# Minibinder designs against a HipA N-terminal subdomain 1 domain-containing protein

The target was a HipA N-terminal subdomain 1 domain-containing protein from Gammaproteobacteria.

Target sequence: MEKLRVALNGTVVGTLEKHAGGAMSFVYQEEWLAQAGARAISLSLPLQPEPFRGDMVYNFFDNLLPDSELIRSRIQARFRTTTKQPFDLLASIGSDCVGAIQLYPEHAEEVPVKLK

Starting binder sequence: MTEEEFDRMIERVYEKKGITDPKERERIKRAYYIHWLWFEHLKIMYPEIGREFERRMKEGYSYESLLNFLRKNLPGKTVMLEYLKAYIIDYLNQ

Computed backbone of the complex, before any changes:
């Protein structure tokens, strides 16, 4: 199973995990849920301790990427990603997302702080 | 612009900004490349808007003017707007 850390405005808030067949799940970390003023990453992914699965997860993370097949193929070729599925593209380029959300591999030693 | 033209452009950016650290070079190249792909994506998804935006950039419109054009013509496209804002900055720094 592969995992990406999900950061909101520079703070890790949860984990995106890829399962067999490419299905994704997202879960908020307990430290984030316990913080006063904690915010959800999306209205469709409200704060809760249980994992999210299915289309709500897929659609949120897929929307962080260009949806053109041509552009996704260029990302795959340039960064040598294993597939064009959202998780694999975000594993390669998610740390460079310009908005409030960044993703990076669980084993990365650097945690970039990007503020909008 | 082609992949090869991008690679030549990024080398000029390194020289202009005095960037020599390989990790910093890679970080900047990745960021510029992704911002450029969102501009290419704009031209695929909204060809008329993309053509006019590109024309204005080449004619030297200001950051604020270019951003206002995008906001007016791409309402609700929040993710795309953030990347295109970054692309304008990259373009002006080339």

All structures and binding changes described here were computed predictions, and none was checked by measurement.

## 1. Design with p.Glu40Arg

Swapping in p.Glu40Arg was predicted to leave the binder weaker than the parent sequence, here the starting binder. Glu40, on binder helix 2, had only grazed target Ile71 and Arg74. Arginine brought a positive charge close to that same Arg74, and binder His41 lost its hydrogen bond to target Asp67. Charge repulsion was a plausible contributor, and the swap was dropped.

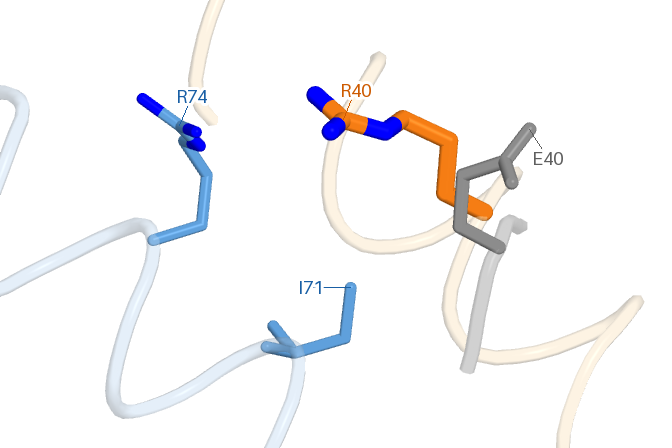
Binder p.Glu40Arg beside target Ile71 and Arg74, with the old side chain gray, the new one orange and target residues blue. Each close-up shows one of several predicted models, with close polar atoms joined by dashes; the description keeps to bonds found in a majority of the models.

## 2. Design with p.Phe6Ala, p.Arg27Ile, p.Tyr33Phe and p.Glu40Met

The combined effect of p.Phe6Ala, p.Arg27Ile, p.Tyr33Phe and p.Glu40Met on predicted binding was negative. On helix 1, alanine gave up Phe6's light contact with target Arg78. On helix 2, position 27 traded a faint contact with target Asp96 for one with Val113, while Phe33 lay against target Arg78 and Phe79 as tyrosine had. Met40 brushed target Ile71 but no longer Arg74. No single swap could be blamed, and none was kept.

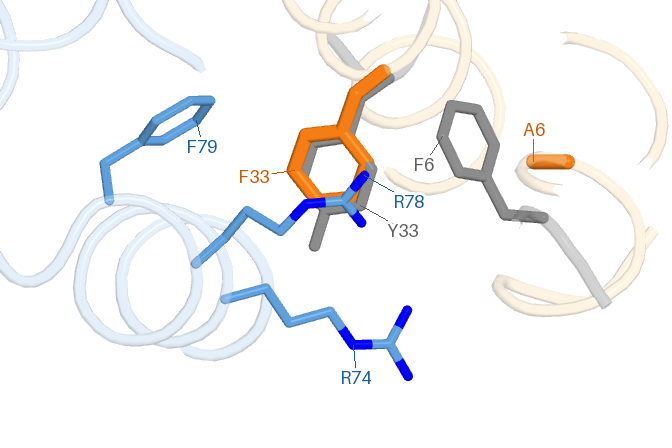
Binder p.Tyr33Phe and p.Phe6Ala with target Arg74, Arg78 and Phe79.

## 3. Design with p.Val79Ile

Carrying p.Val79Ile, the modelled complex appeared about as stable as that of the parent sequence. Valine and isoleucine both rested against target Leu64 from binder helix 5. Both are branched and hydrophobic, and the extra carbon found no new partner. The parent sequence stayed unchanged.

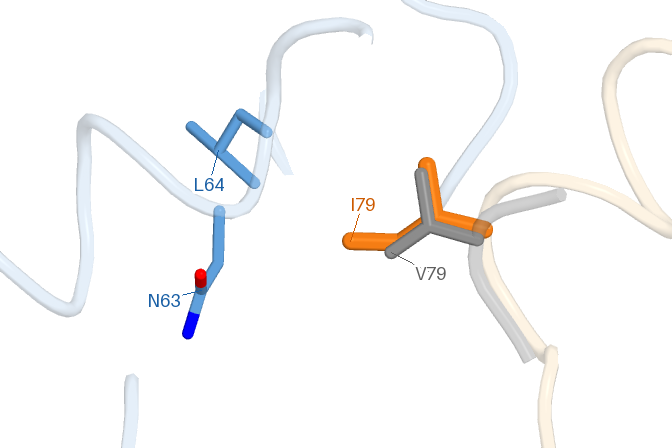
Binder p.Val79Ile with target Asn63 and Leu64.

## 4. Design with p.Glu40Phe

With p.Glu40Phe, the predicted complex seemed more loosely bound. The ring settled against target Leu70, Ile71 and Arg74, making fuller contact than glutamate had, so packing did not explain the loss. Every replacement of Glu40 had removed a negative charge near target Arg74, suggesting that this charge mattered more than added hydrophobic surface. Glutamate was retained.

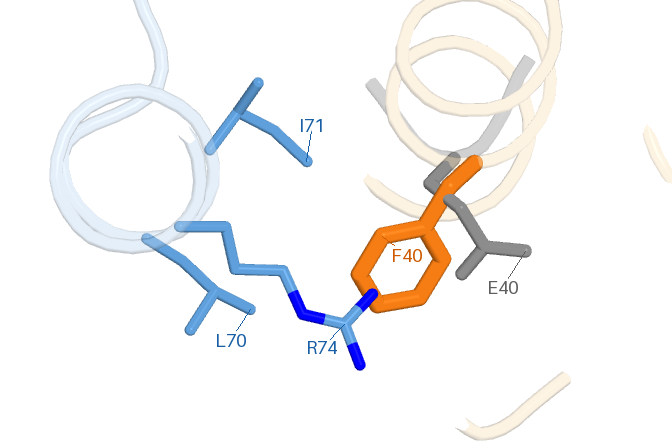
Binder p.Glu40Phe with target Leu70, Ile71 and Arg74.

## 5. Design with p.Tyr33Glu

Swapping in p.Tyr33Glu gave a weaker predicted binder. Tyr33 had lain against target Arg78 and Phe79, whereas glutamate formed a salt bridge with Arg78 and let go of Phe79. Meanwhile, binder Glu3 lost its salt bridges to target Arg74 and Arg78, and binder Asp7 lost its bridge to Arg78. The new acid may have competed for an arginine that already had partners, while sacrificing hydrophobic contact. It was set aside.

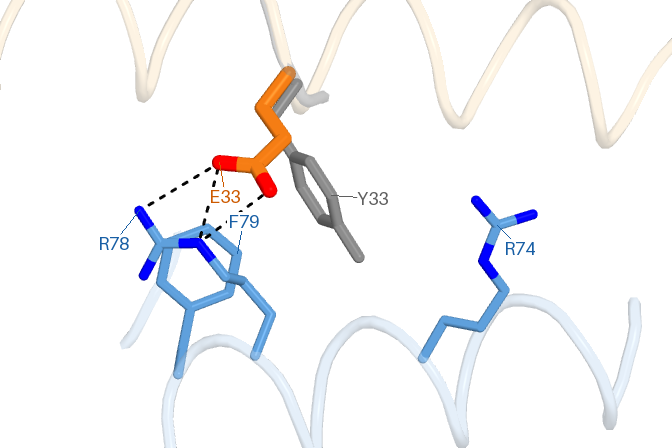
Binder p.Tyr33Glu with target Arg74, Arg78 and Phe79.

## 6. Design with p.Leu37Lys, p.Trp38Phe, p.Ile44Leu and p.Met45Phe

The joint effect of p.Leu37Lys, p.Trp38Phe, p.Ile44Leu and p.Met45Phe on predicted binding was strongly negative. The binder could not be placed reliably, leaving the new contacts unknown. In the parent sequence, Leu37 had nestled against target Ile71, Arg74 and Ile75, Trp38 against Leu65 and Pro66, and Ile44 against Leu70 and Ile71. Met45 had skimmed target Asp67. Putting lysine into a largely hydrophobic site beside an arginine may have hurt, but the swaps changed much of helix 2's binding face at once. All were discarded.

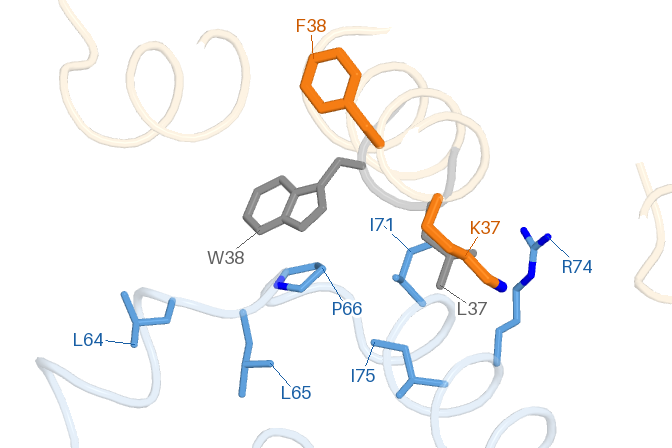
Binder p.Leu37Lys and p.Trp38Phe, overlaid on the earlier design's pose, with target Leu64, Leu65, Pro66, Ile71, Arg74 and Ile75.

## 7. Design with p.Tyr83His

Carrying p.Tyr83His, the modelled complex appeared far more stable than that of the parent sequence. Tyr83, on helix 5, had leaned on Cys97 and Val98 in a target loop. Histidine kept that packing and added a hydrogen bond to the backbone of Val98. Loops often leave backbone groups available, and the smaller ring probably positioned a nitrogen well to reach one. This design became the parent sequence.

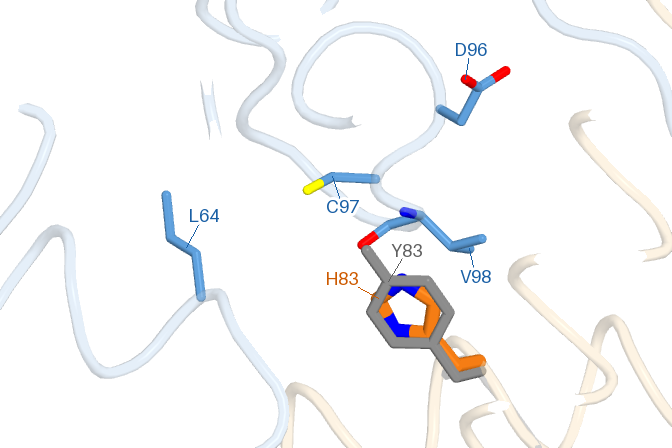
Binder p.Tyr83His with target Leu64, Asp96, Cys97 and Val98.

## 8. Design with p.Glu3Phe

With p.Glu3Phe, the predicted complex seemed more loosely bound. Glu3, on helix 1, had formed salt bridges with target Arg74 and Arg78, while phenylalanine found no lasting partner. The salt bridges from binder Asp7 to target Arg78 and from binder Glu40 to target Arg74 also disappeared, as did binder Ile34's contact with target Asp96. An acid here apparently helped hold a wider charge network together. The swap was not kept.

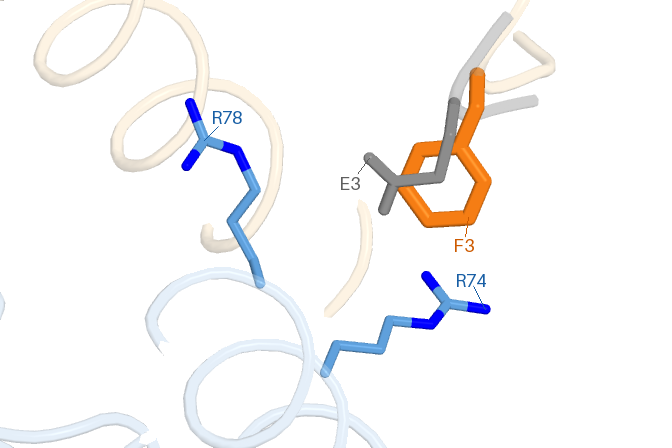
Binder p.Glu3Phe with target Arg74 and Arg78.

## 9. Design with p.Glu82Gln

Swapping in p.Glu82Gln was predicted to leave an about equally good binder. Glu82, on helix 5, had rested on target Val98, and the similarly sized glutamine only brushed Val98 and Gly99. Glutamate had no salt bridge to lose, which may explain why its charge was dispensable. The parent sequence stood.

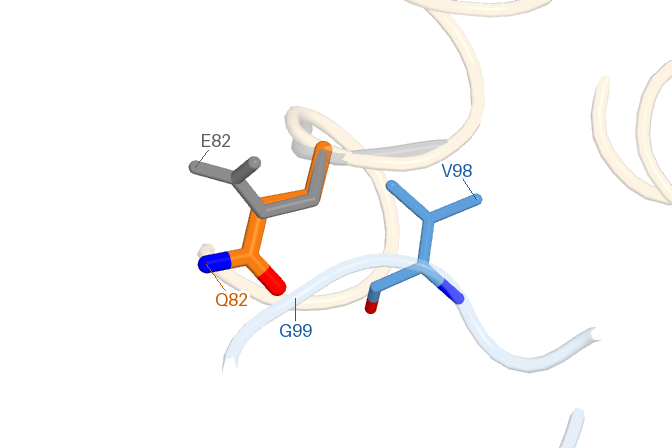
Binder p.Glu82Gln with target Val98 and Gly99.

## 10. Design with p.Glu3Asp, p.Ile28Leu, p.His41Glu and p.Val79Ile

The combined effect of p.Glu3Asp, p.Ile28Leu, p.His41Glu and p.Val79Ile on predicted binding was positive. Asp3 preserved the salt bridges to target Arg74 and Arg78, position 28 on helix 2 remained out of regular contact, and Ile79 still met target Leu64.

The contacts changed most at position 41. Histidine had sat against target Pro66, Asp67, Ser68 and Ile71, with a hydrogen bond to Asp67. Glutamate kept the Pro66 contact and hydrogen-bonded to the backbone of Asp67 and Ser68, as well as to the Ser68 side chain. A carboxylate readily accepts bonds from backbone amides and hydroxyls, which may have outweighed the nearby negative charge of Asp67. Its contribution was not isolated, however, and all four swaps passed into the new parent sequence.

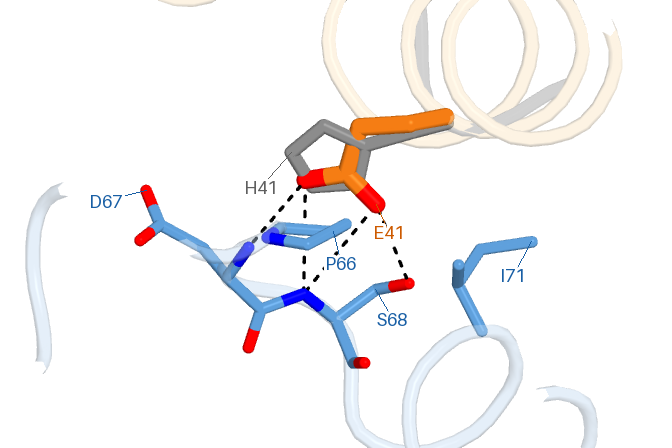
Binder p.His41Glu with target Pro66, Asp67, Ser68 and Ile71.

## 11. Design with p.Ala31Glu

Carrying p.Ala31Glu, the modelled complex appeared about as stable as that of the parent sequence. Ala31, on helix 2, had grazed target Asp96, while glutamate reached a salt bridge with Lys116 at the end of the target chain. Binder Met45 gained contact with target Ser68, and binder Leu37 lost contact with target Arg74. These changes may have cancelled, or a bridge to a probably mobile terminus may have been worth little. Alanine stayed.

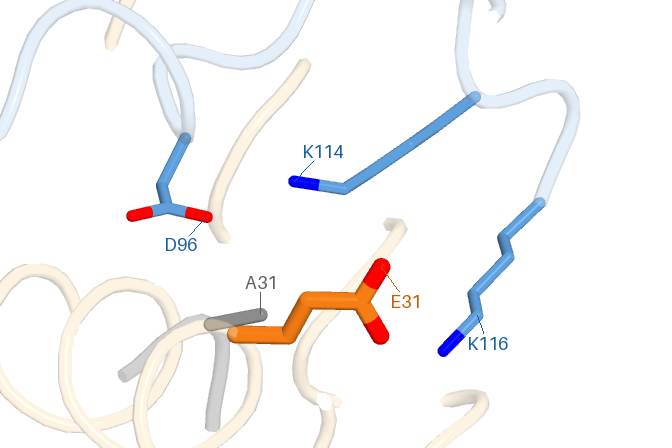
Binder p.Ala31Glu with target Asp96, Lys114 and Lys116.

## 12. Design with p.Glu41Lys

With p.Glu41Lys, the predicted complex seemed far more loosely bound. No dependable binding arrangement emerged. Lysine might have looked a natural partner for target Asp67, but its charged amine cannot accept the hydrogen bonds that glutamate had drawn from target Asp67 and Ser68. Histidine can also act as an acceptor, so this site seemed to depend on hydrogen-bond matching more than on opposite charge. Glu41 was retained.

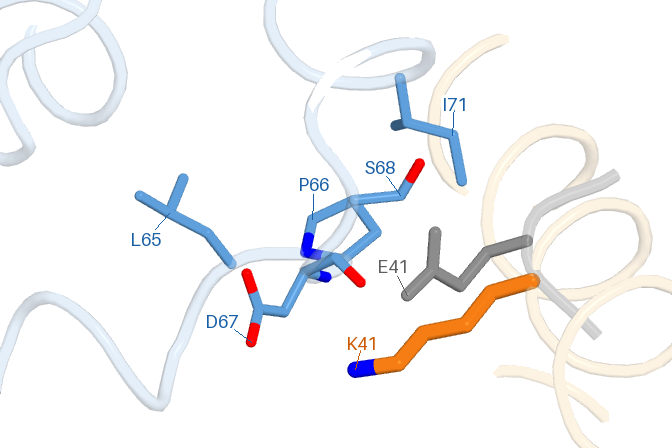
Binder p.Glu41Lys with target Leu65, Pro66, Asp67, Ser68 and Ile71.

## 13. Design with p.Tyr33Ile

Swapping in p.Tyr33Ile left predicted binding about as good as before. Isoleucine lay against target Arg78 and Phe79, as tyrosine had, although binder Ile34 slipped away from target Asp96 and binder Leu37 from target Ile71 and Ile75. Set beside the glutamate result, this suggested that position 33 needed hydrophobic bulk but not necessarily a ring. The parent sequence kept tyrosine.

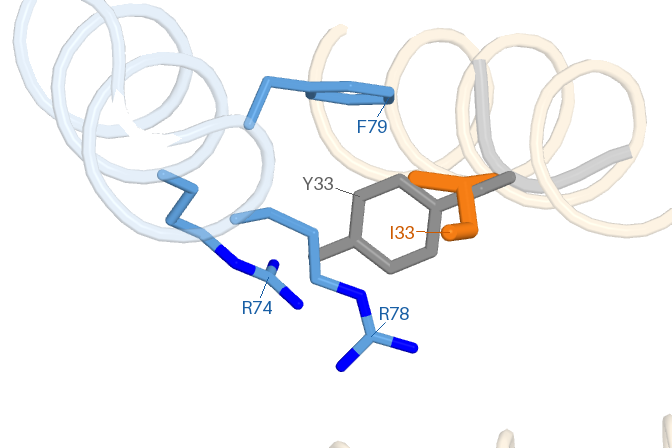
Binder p.Tyr33Ile with target Arg74, Arg78 and Phe79.

## 14. Design with p.His83Lys

The effect of p.His83Lys on predicted binding was negative. Lysine turned to form a salt bridge with target Asp96, abandoning histidine's packing with Cys97 and Val98 and its backbone hydrogen bond. Binder Arg30 lost its own bridge to target Asp96, and binder Glu82 lost contact with target Val98. The new bridge apparently just replaced an existing one while the hold on the loop was lost. Histidine remained.

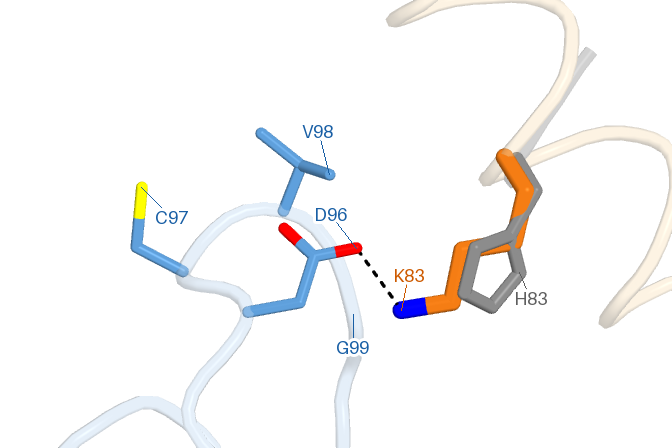
Binder p.His83Lys with target Asp96, Cys97, Val98 and Gly99.

## 15. Design with p.Glu24Asp, p.Leu37Phe, p.Glu41Trp and p.Ile44Leu

Carrying p.Glu24Asp, p.Leu37Phe, p.Glu41Trp and p.Ile44Leu, the modelled complex appeared far less stable than that of the parent sequence. Its geometry was too uncertain to read contacts from. Glu24, on helix 2, had made no regular target contact, but the other positions were central to the interface. Tryptophan could not reproduce Glu41's acceptor role at target Asp67 and Ser68, and changed shapes at 37 and 44 may have crowded target Ile71. These explanations could not be separated, and no swap was kept.

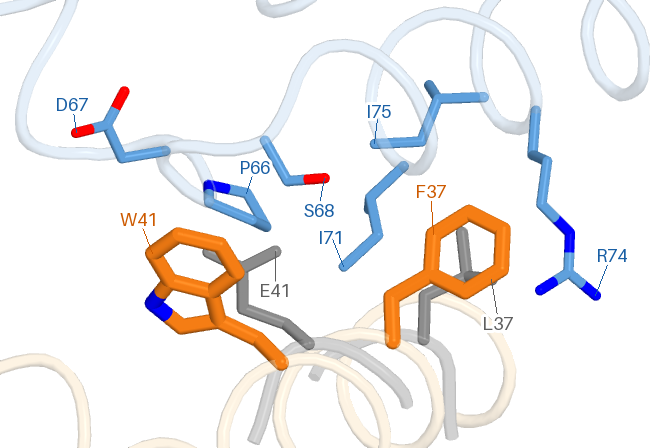
Binder p.Glu41Trp and p.Leu37Phe with target Pro66, Asp67, Ser68, Ile71, Arg74 and Ile75.

## 16. Design with p.Asp3Gln, p.Tyr33Glu, p.Leu37Arg and p.Ile79Ser

With p.Asp3Gln, p.Tyr33Glu, p.Leu37Arg and p.Ile79Ser, the predicted complex seemed far more loosely bound. The binder's position could not be established. Gln3 removed the charge paired with target Arg74 and Arg78, and Glu33 repeated a swap that had been unfavorable alone. Arg37 put a positive charge where leucine had met target Ile71, Arg74 and Ile75, while Ser79 took hydrophobic surface away from target Leu64. Any of these might have contributed, and all were dropped.

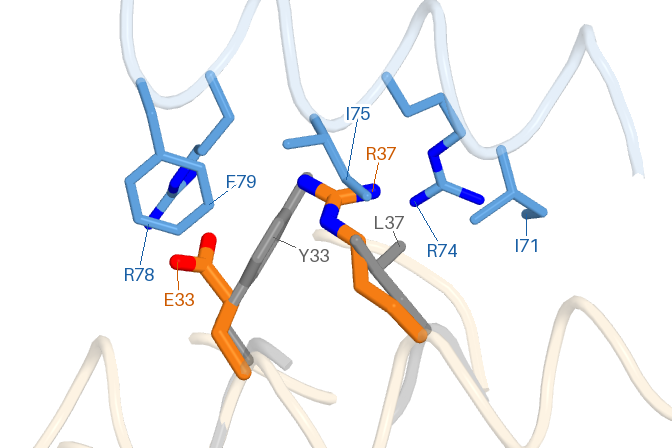
Binder p.Leu37Arg and p.Tyr33Glu, overlaid on the earlier design's pose, with target Ile71, Arg74, Ile75, Arg78 and Phe79.

## Final design and what the predictions favored

Design 10 was the best overall, with a confidently modelled interface and far better predicted binding than the start. It carried p.Tyr83His from design 7 along with p.Glu3Asp, p.Ile28Leu, p.His41Glu and p.Val79Ile.

Final binder sequence: MTDEEFDRMIERVYEKKGITDPKERERLKRAYYIHWLWFEELKIMYPEIGREFERRMKEGYSYESLLNFLRKNLPGKTIMLEHLKAYIIDYLNQ

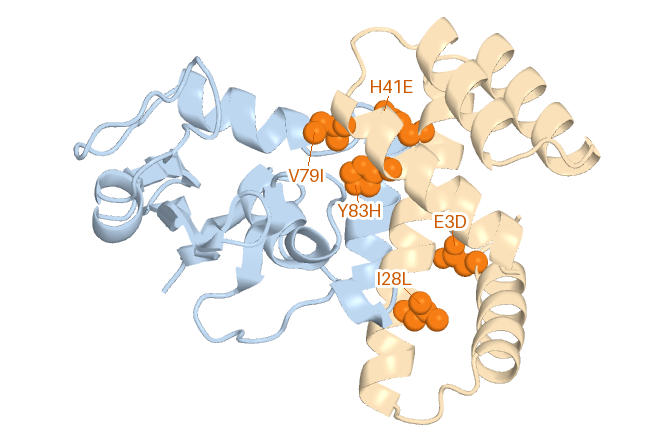
The whole final complex, with the target pale blue, the binder pale orange and side chains that differ from the start as orange spheres.

The predictions favored a hydrophobic face on binder helix 2. Tyr33 and Ile34 covered target Phe79, Trp38 met target Leu65 and Pro66, and Leu37 and Ile44 flanked target Ile71. Isoleucine also served at 33, and either valine or isoleucine at 79 suited target Leu64. Every design that altered Leu37 fared far worse, though always alongside other swaps.

Around this face, the models favored acids at binder positions 3, 7 and 40 for target Arg74 and Arg78, and retained binder Arg30 against target Asp96. They also favored hydrogen bonds to the backbone of the target's loops. His83 at target Val98 gave the clearest gain from a single swap, and Glu41 at target Asp67 and Ser68 belonged to the other improvement.

The predictions argued against trading the acids at 3 or 40 for hydrophobic bulk, placing a positive charge near target Arg74, or putting lysine at 41 or 83. New salt bridges did not help when they displaced existing ones or cost packing and backbone hydrogen bonds.